The target is an RsaL-like helix-turn-helix domain-containing protein from Betaproteobacteria: MKLFEEISNPREIRRKLGLNQHDFWSKVGVTQSGGSRYESGRNMPRPVRELVRLVHIEHIDLTKIKKDDLIVAAMLKSQDPDLYKSLKKAAKAK

The starting design is an 87-residue minibinder: SMSAEEREKELVKLFKEFGVAESEGFDEEAPLKIFRSLPEKKQEVLIKDLKDLLEDEKDGGMKPEAAIKAFYETFLEVALDDELAAQ

In silico complex, binder last:
Amino acid sequence: MKLFEEISNPREIRRKLGLNQHDFWSKVGVTQSGGSRYESGRNMPRPVRELVRLVHIEHIDLTKIKKDDLIVAAMLKSQDPDLYKSLKKAAKAK
Amino acid sequence: SMSAEEREKELVKLFKEFGVAESEGFDEEAPLKIFRSLPEKKQEVLIKDLKDLLEDEKDGGMKPEAAIKAFYETFLEVALDDELAAQ
């Protein structure tokens, strides 16, 4: 979290990872033109910054994420936080 | 500033703009329940984030399927925010 919060320029993140623009941005689902604009200073909306973090920092494969899984996780945290915490703890023990 | 009803209508409009409402199996009540549970400031931030995302998608900067995933991840991030602050 701290590294990504301190690095606002996605070009620096990409170069640190040793990736070209195509490889970096295609994994996030950002087009070539979109990625070029972000690296040239276009404001990267917070949802886009979070996708970059999930893919390139946390190494989550976006092709495996389903919309319903994200909503269920948020509802579970809101409606049964004790169960949510116990499931997170069990997942970390793997 | 927007009323609670106006904020909900704006969110439903964003569902339509992203094409999420036409997805098979979409249940807008689940994300609306999450939205209603948020303080006014978080509701306003969420709407702004989704509008900024929509603008980039309309400019051809994102593939639609990625924009939809960012849309849903935004709800998860907002729901998780209180847990991180409570540590």

The site is mostly helical and has two neighbouring regions. In one, the target's Arg37, Arg42 and Arg46 lie alongside Tyr38, Pro45 and Pro47, facing a row of aspartates on the binder's third helix, while the binder loop that follows hydrogen-bonds to the target's Gly29 and Thr31. In the other, the binder's fourth helix crosses a largely nonpolar target surface that includes Leu51, Leu54, Leu62, Leu70 and Ile71, with Glu50 and Lys77 nearby. All the structures and outcomes here reflect how a prediction model sees the interface, and none was measured in a laboratory.

The first variant changes binder aspartate 59 to phenylalanine. At the end of the third helix, Asp59 forms a salt bridge with the target's Arg42 and a backbone hydrogen bond to Arg37. The swap is expected to reduce affinity sharply, and the starting design remains the current lead. The model can no longer place the binder with confidence, probably because a bulky ring offers these arginines nothing to replace the polar side chain they had as a partner.

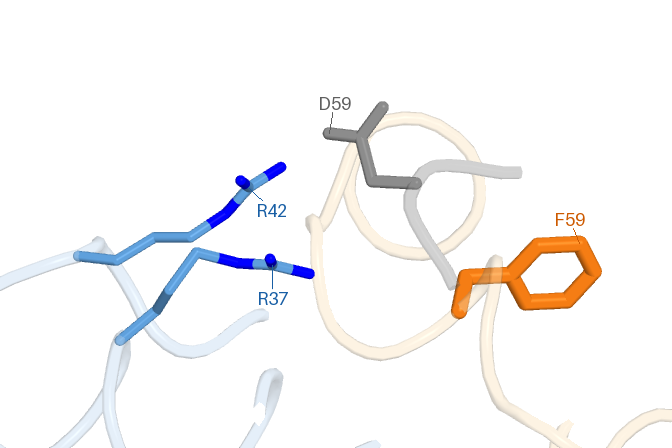
Binder aspartate 59 (gray) to phenylalanine (orange), laid onto the earlier design's pose, with the target's Arg37 and Arg42 in blue. Only one of the repeated predictions is pictured each time, with dashes for its possible hydrogen bonds; the text follows the consensus of the predictions, so the two can differ.

Two swaps come together in the binder's fourth helix, alanine 70 to serine and phenylalanine 75 to leucine. Ala70 rests against the target's Pro47 and Leu51, whereas Phe75 has no consistent contact across the interface. By the model, this variant is less likely to bind, and it is set aside. It has no reliable bound arrangement to inspect. A hydroxyl may sit poorly in that nonpolar spot, or the smaller leucine may loosen the binder's own packing, but the two effects cannot be separated.

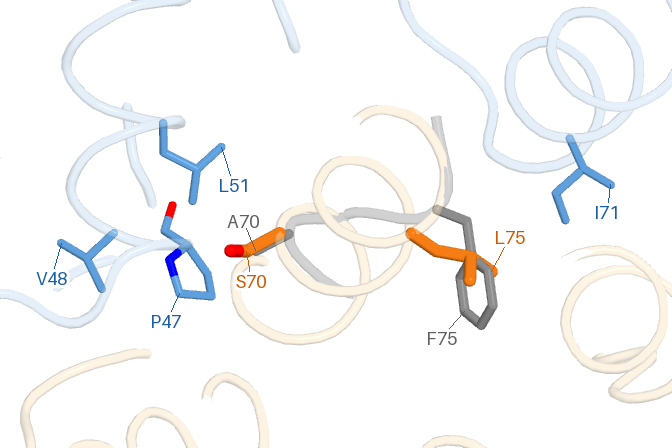
Binder alanine 70 to serine and phenylalanine 75 to leucine, with the target's Pro47, Val48, Leu51 and Ile71.

On the same helix, binder glutamate 73 goes to isoleucine. Glu73 leans on the target's Leu54, with its negative charge close to that of Glu50. The result is a predicted gain, and this variant becomes the current lead. Ile73 settles against the target's Leu51, so the swap likely both relieves a repulsion and matches a hydrophobic surface. That apparently outweighs two lost contacts, binder Met62 with target Val48 and the salt bridge from binder Glu83 to target Lys88.

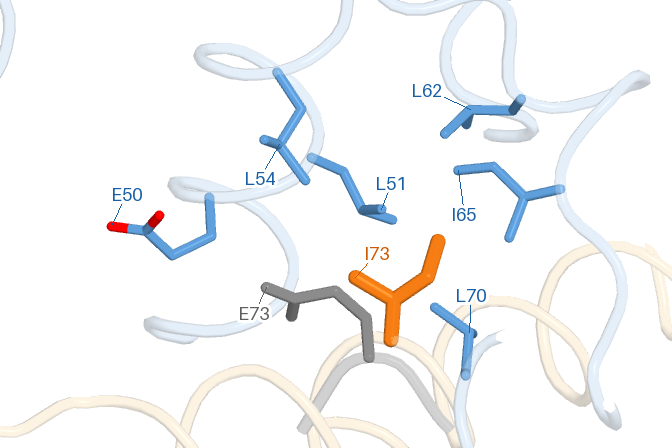
Binder glutamate 73 to isoleucine, among the target's Glu50, Leu51, Leu54, Leu62, Ile65 and Leu70.

With Ile73 in place, the next swap is isoleucine 34 to phenylalanine, in the binder's second helix. Ile34 lies against the target's Ala74 and Met75. Affinity is expected to fall, so the isoleucine stays. The ring keeps Ala74 but trades Met75 for Ser78, and farther away binder Lys69 loses its packing against target Leu62. Perhaps the larger side chain fits less snugly and shifts the binder a little.

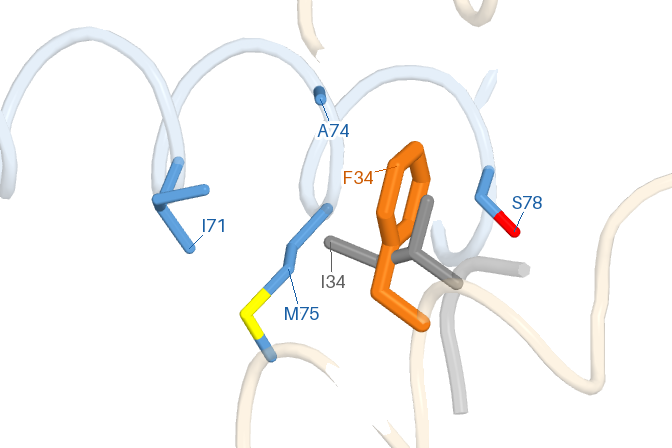
Binder isoleucine 34 to phenylalanine, beside the target's Ile71, Ala74, Met75 and Ser78.

Another variant pairs binder valine 78 to methionine with leucine 84 to isoleucine. These residues, on the fourth and fifth helices, only graze the target's Arg46. Predicted affinity is essentially unchanged, and neither swap is kept. Met78 still just brushes Arg46, Ile84 finds no regular partner, and small packing contacts come and go elsewhere. Both positions seem too peripheral for such mild changes to matter.

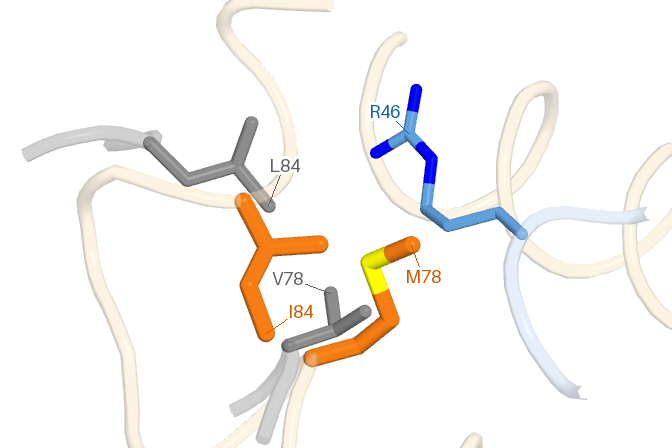
Binder valine 78 to methionine and leucine 84 to isoleucine, with the target's Arg46.

In the third helix, binder aspartate 49 goes to glutamate. Asp49 nestles against the target's Arg46 and Pro47 and makes a salt bridge with that arginine. The predicted loss is large, and the current lead stands. No dependable pose emerges for the variant. Since the charge is preserved, the likely trouble is geometry: an extra methylene may push the carboxylate beyond the place where it can pair with Arg46 while staying closely packed.

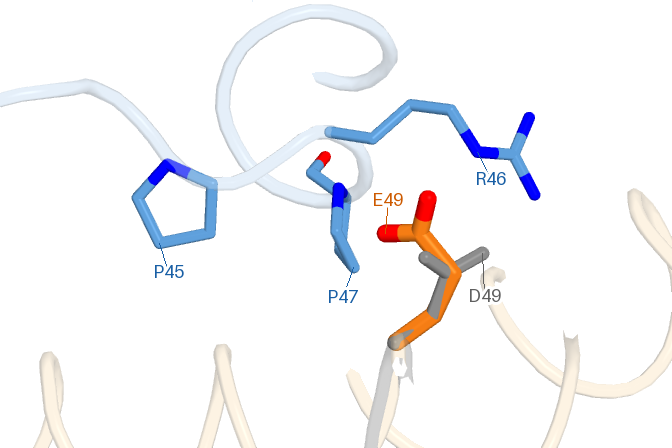
Binder aspartate 49 to glutamate, laid onto the earlier pose, with the target's Pro45, Arg46 and Pro47.

Changing binder aspartate 49 to valine puts a short nonpolar group in place of that same partner of the target's Arg46 and Pro47. The model finds this variant far less likely to bind, and it is dropped. Its placement on the target is again uncertain. Valine is compact but can make neither a salt bridge nor a side-chain hydrogen bond, which suggests that small size alone is not enough.

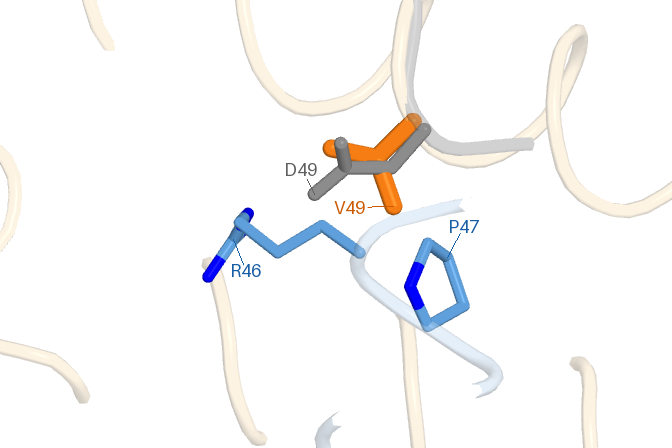
Binder aspartate 49 to valine, laid onto the earlier pose, with the target's Arg46 and Pro47.

The next variant combines binder aspartate 49 to asparagine with leucine 84 to glutamate. Both old residues meet the target's Arg46, Asp49 through its salt bridge and Leu84 only glancingly. Together the swaps are expected to reduce affinity greatly, and neither is carried forward. Once more the model settles on no convincing complex. Asparagine has nearly the shape of aspartate without the charge, so the results at position 49 fit a need for both short reach and negative charge, although Glu84 may share the blame here.

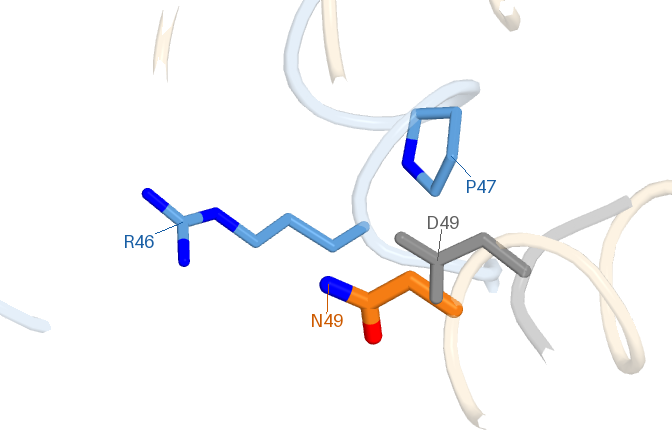
Binder aspartate 49 to asparagine, with the target's Arg46 and Pro47.

One turn along the third helix, binder aspartate 52 goes to glutamate. Asp52 rests on the target's Pro45. The model sees no real change in affinity, and the current lead keeps its aspartate. Glu52 touches the same proline, though binder Lys69 slips from its packing against target Leu62. Extra length is probably tolerated here, unlike at position 49, because there is no salt bridge to hold in register.

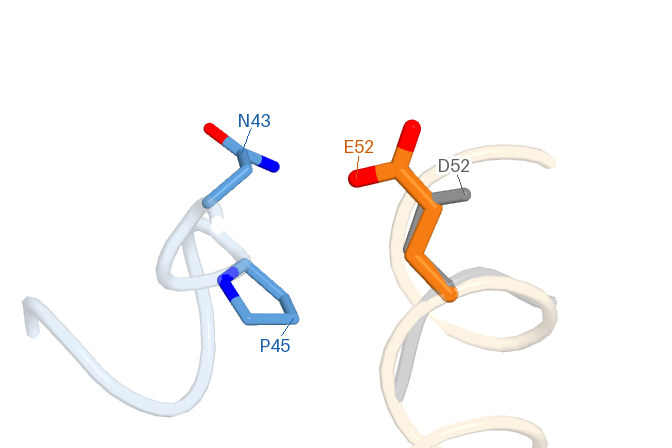
Binder aspartate 52 to glutamate, near the target's Asn43 and Pro45.

A further turn along, the swap is binder aspartate 56 to valine. Asp56 hydrogen-bonds to the target's Tyr38, lies against Tyr38 and Pro45, and forms a salt bridge with Arg42. This swap is expected to enhance affinity, and Val56 joins Ile73 in the current lead. The valine makes only light contact with the target's Tyr38, Pro45 and Val48, so its own contacts do not explain the result. Elsewhere, binder Asp59 gains a salt bridge to target Arg37, binder Ile73 reaches target Leu62, and binder Leu76 moves from target Ala74 to Ile71, while a backbone hydrogen bond from binder Lys63 to target Gly29 disappears. One possibility is that partly burying the aspartate costs more in lost hydration than its polar bonds repay.

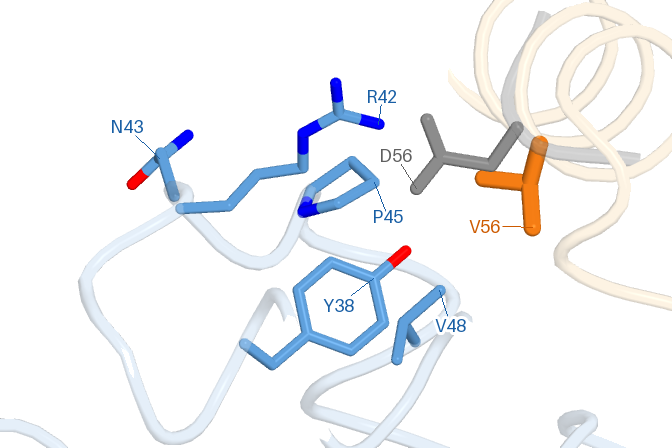
Binder aspartate 56 to valine, with the target's Tyr38, Arg42, Asn43, Pro45 and Val48.

Back on the fourth helix, a variant changes binder leucine 76 to alanine and glutamate 77 to leucine. Leu76 touches the target's Leu70 and Ile71. Glu77 forms salt bridges with the target's Arg46 and Arg53, but also presses against the like-charged Glu50. The pair brings a large predicted gain, and both swaps enter the current lead. Ala76 still touches Leu70, Leu77 lies across Glu50 and Leu54, and binder Leu80 picks up the target's Tyr84. As at position 73, replacing an acid beside Glu50 with a hydrophobic group plausibly helps, even at the price of salt bridges. The smaller alanine may also let the helix seat better, and neither swap is tested alone.

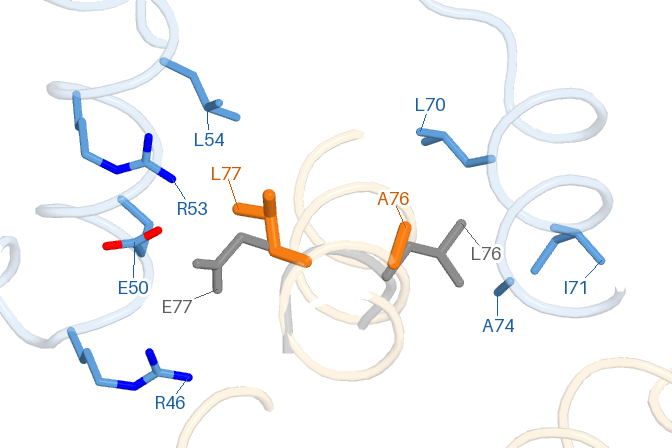
Binder leucine 76 to alanine and glutamate 77 to leucine, with the target's Arg46, Glu50, Arg53, Leu54, Leu70, Ile71 and Ala74.

In the fifth helix, binder aspartate 82 goes to tryptophan. In the current lead, Asp82 forms salt bridges with the target's Lys77 and Lys88. A predicted loss follows, so the aspartate is retained. Trp82 lies against the target's Leu54 instead, and binder Val56 closes in on target Val48. The added nonpolar contact evidently does not make up for leaving the lysines without this acidic partner.

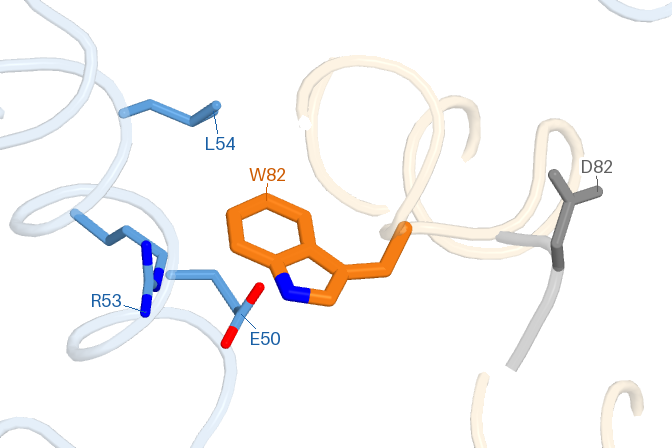
Binder aspartate 82 to tryptophan, with the old binder laid onto the new pose beside the target's Glu50, Arg53 and Leu54.

In the loop between the third and fourth helices, changing binder lysine 63 to glutamate reverses a charge. Lys63 only skims the target's Thr31. By the model, the variant is about as likely to bind as the current lead, which stays in place. Glu63 skims Thr31 in the same way, suggesting that this side chain's charge matters little to the interface.

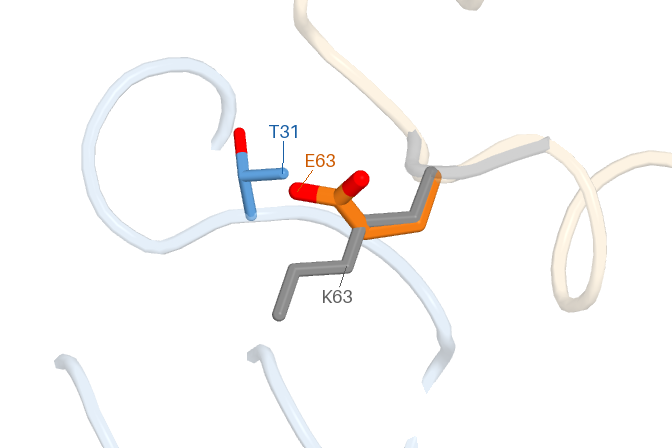
Binder lysine 63 to glutamate, next to the target's Thr31.

The same reversal is made in the second helix, binder lysine 33 to glutamate, where the lysine has faint contact with the target's Gln79. Expected affinity holds level, and the swap is not taken up. The glutamate's contact with Gln79 is just as faint, and this neutral neighbour at the rim presumably has little preference between charges.

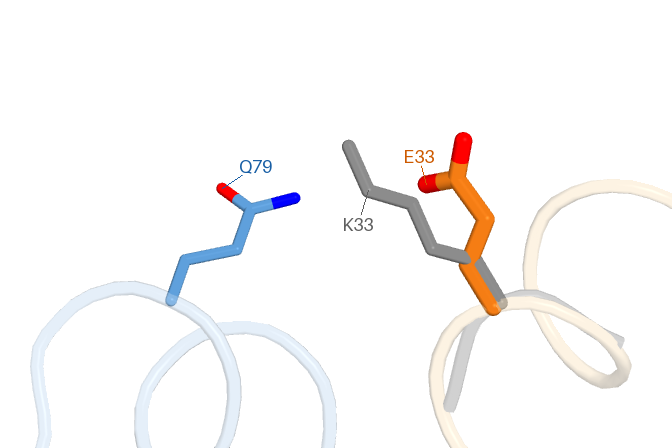
Binder lysine 33 to glutamate, next to the target's Gln79.

Changing binder tyrosine 72 to phenylalanine removes a hydroxyl from a fourth-helix ring that rests on the target's Lys67 and Ile71. There is no clear predicted gain or loss, and Tyr72 stays. Phe72 keeps both contacts, so the ring appears to do the work without much help from the hydroxyl.

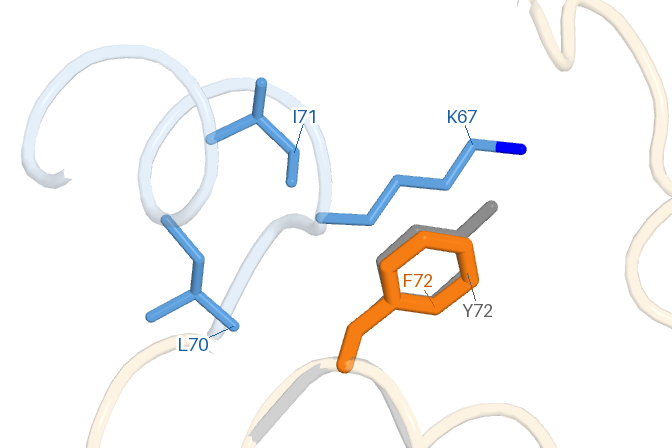
Binder tyrosine 72 to phenylalanine, with the target's Lys67, Leu70 and Ile71.

Another variant changes binder aspartate 59 to glutamine. By now Asp59 forms salt bridges with both Arg37 and Arg42 of the target, besides its backbone hydrogen bond to Arg37. Modelled affinity stays about the same, and the current lead is unchanged. Gln59 preserves the backbone bond and hydrogen-bonds to Arg42. Set beside the phenylalanine result, this suggests that the position needs a polar partner for arginine more than a full charge, though the two swaps are made in different backgrounds.

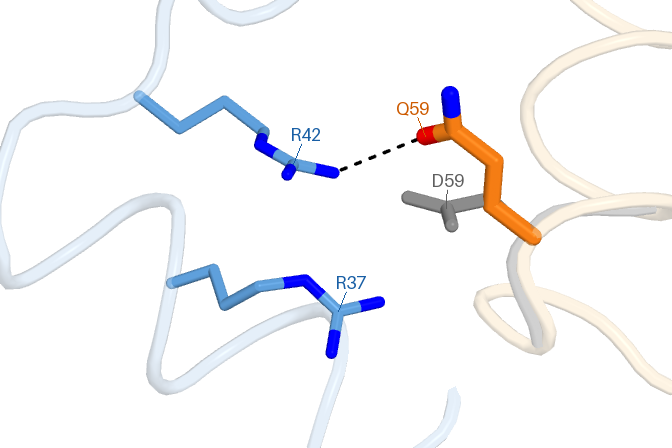
Binder aspartate 59 to glutamine, with the target's Arg37 and Arg42.

The best design overall carries aspartate 56 to valine, glutamate 73 to isoleucine, leucine 76 to alanine and glutamate 77 to leucine. The model is confident of its interface and finds it far more likely to bind than the start.

Its sequence is: SMSAEEREKELVKLFKEFGVAESEGFDEEAPLKIFRSLPEKKQEVLIKDLKDLLEVEKDGGMKPEAAIKAFYITFALVALDDELAAQ

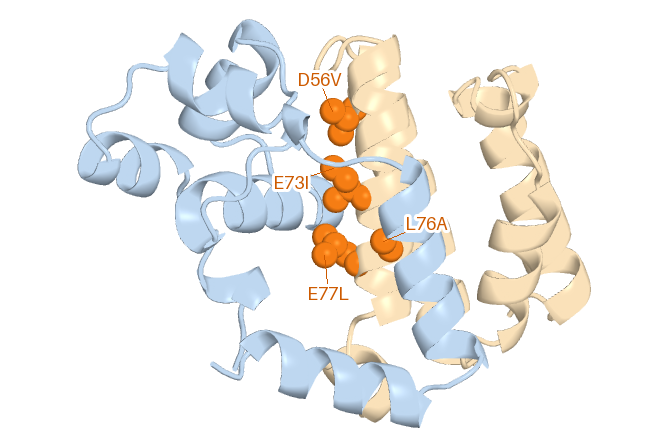
The whole final complex, with the target in pale blue, the binder in pale orange and the side chains that differ from the start as orange spheres.

Against this target, the predictions favor a binder whose fourth helix presents a nonpolar face. That means aliphatic side chains at positions 73 and 77 against the target's Leu51, Leu54 and Leu62, and no acids crowding its Glu50. Alanine suits binder position 76, at least alongside Leu77, and either tyrosine or phenylalanine serves at 72. Binder Leu80 extends this face to the target's Tyr84, while binder Ile34 covers its Ala74 and Met75.

The predictions favor polar groups at particular places. Binder position 49 is the most exacting of those tried, with aspartate strongly preferred opposite the target's Arg46. Position 59 takes aspartate or glutamine beside the target's Arg37 and Arg42, and position 82 does better as an aspartate paired with the target's Lys77 and Lys88 than as tryptophan. Position 56, however, prefers valine to aspartate, so a salt bridge alone is no reason to keep a residue. Bulky aromatics at binder positions 34, 59 and 82 are best avoided, as is the combination of Ser70 and Leu75, while the swaps tried at 33, 52 and 63, and the mild pair at 78 and 84, leave predicted affinity much as it is.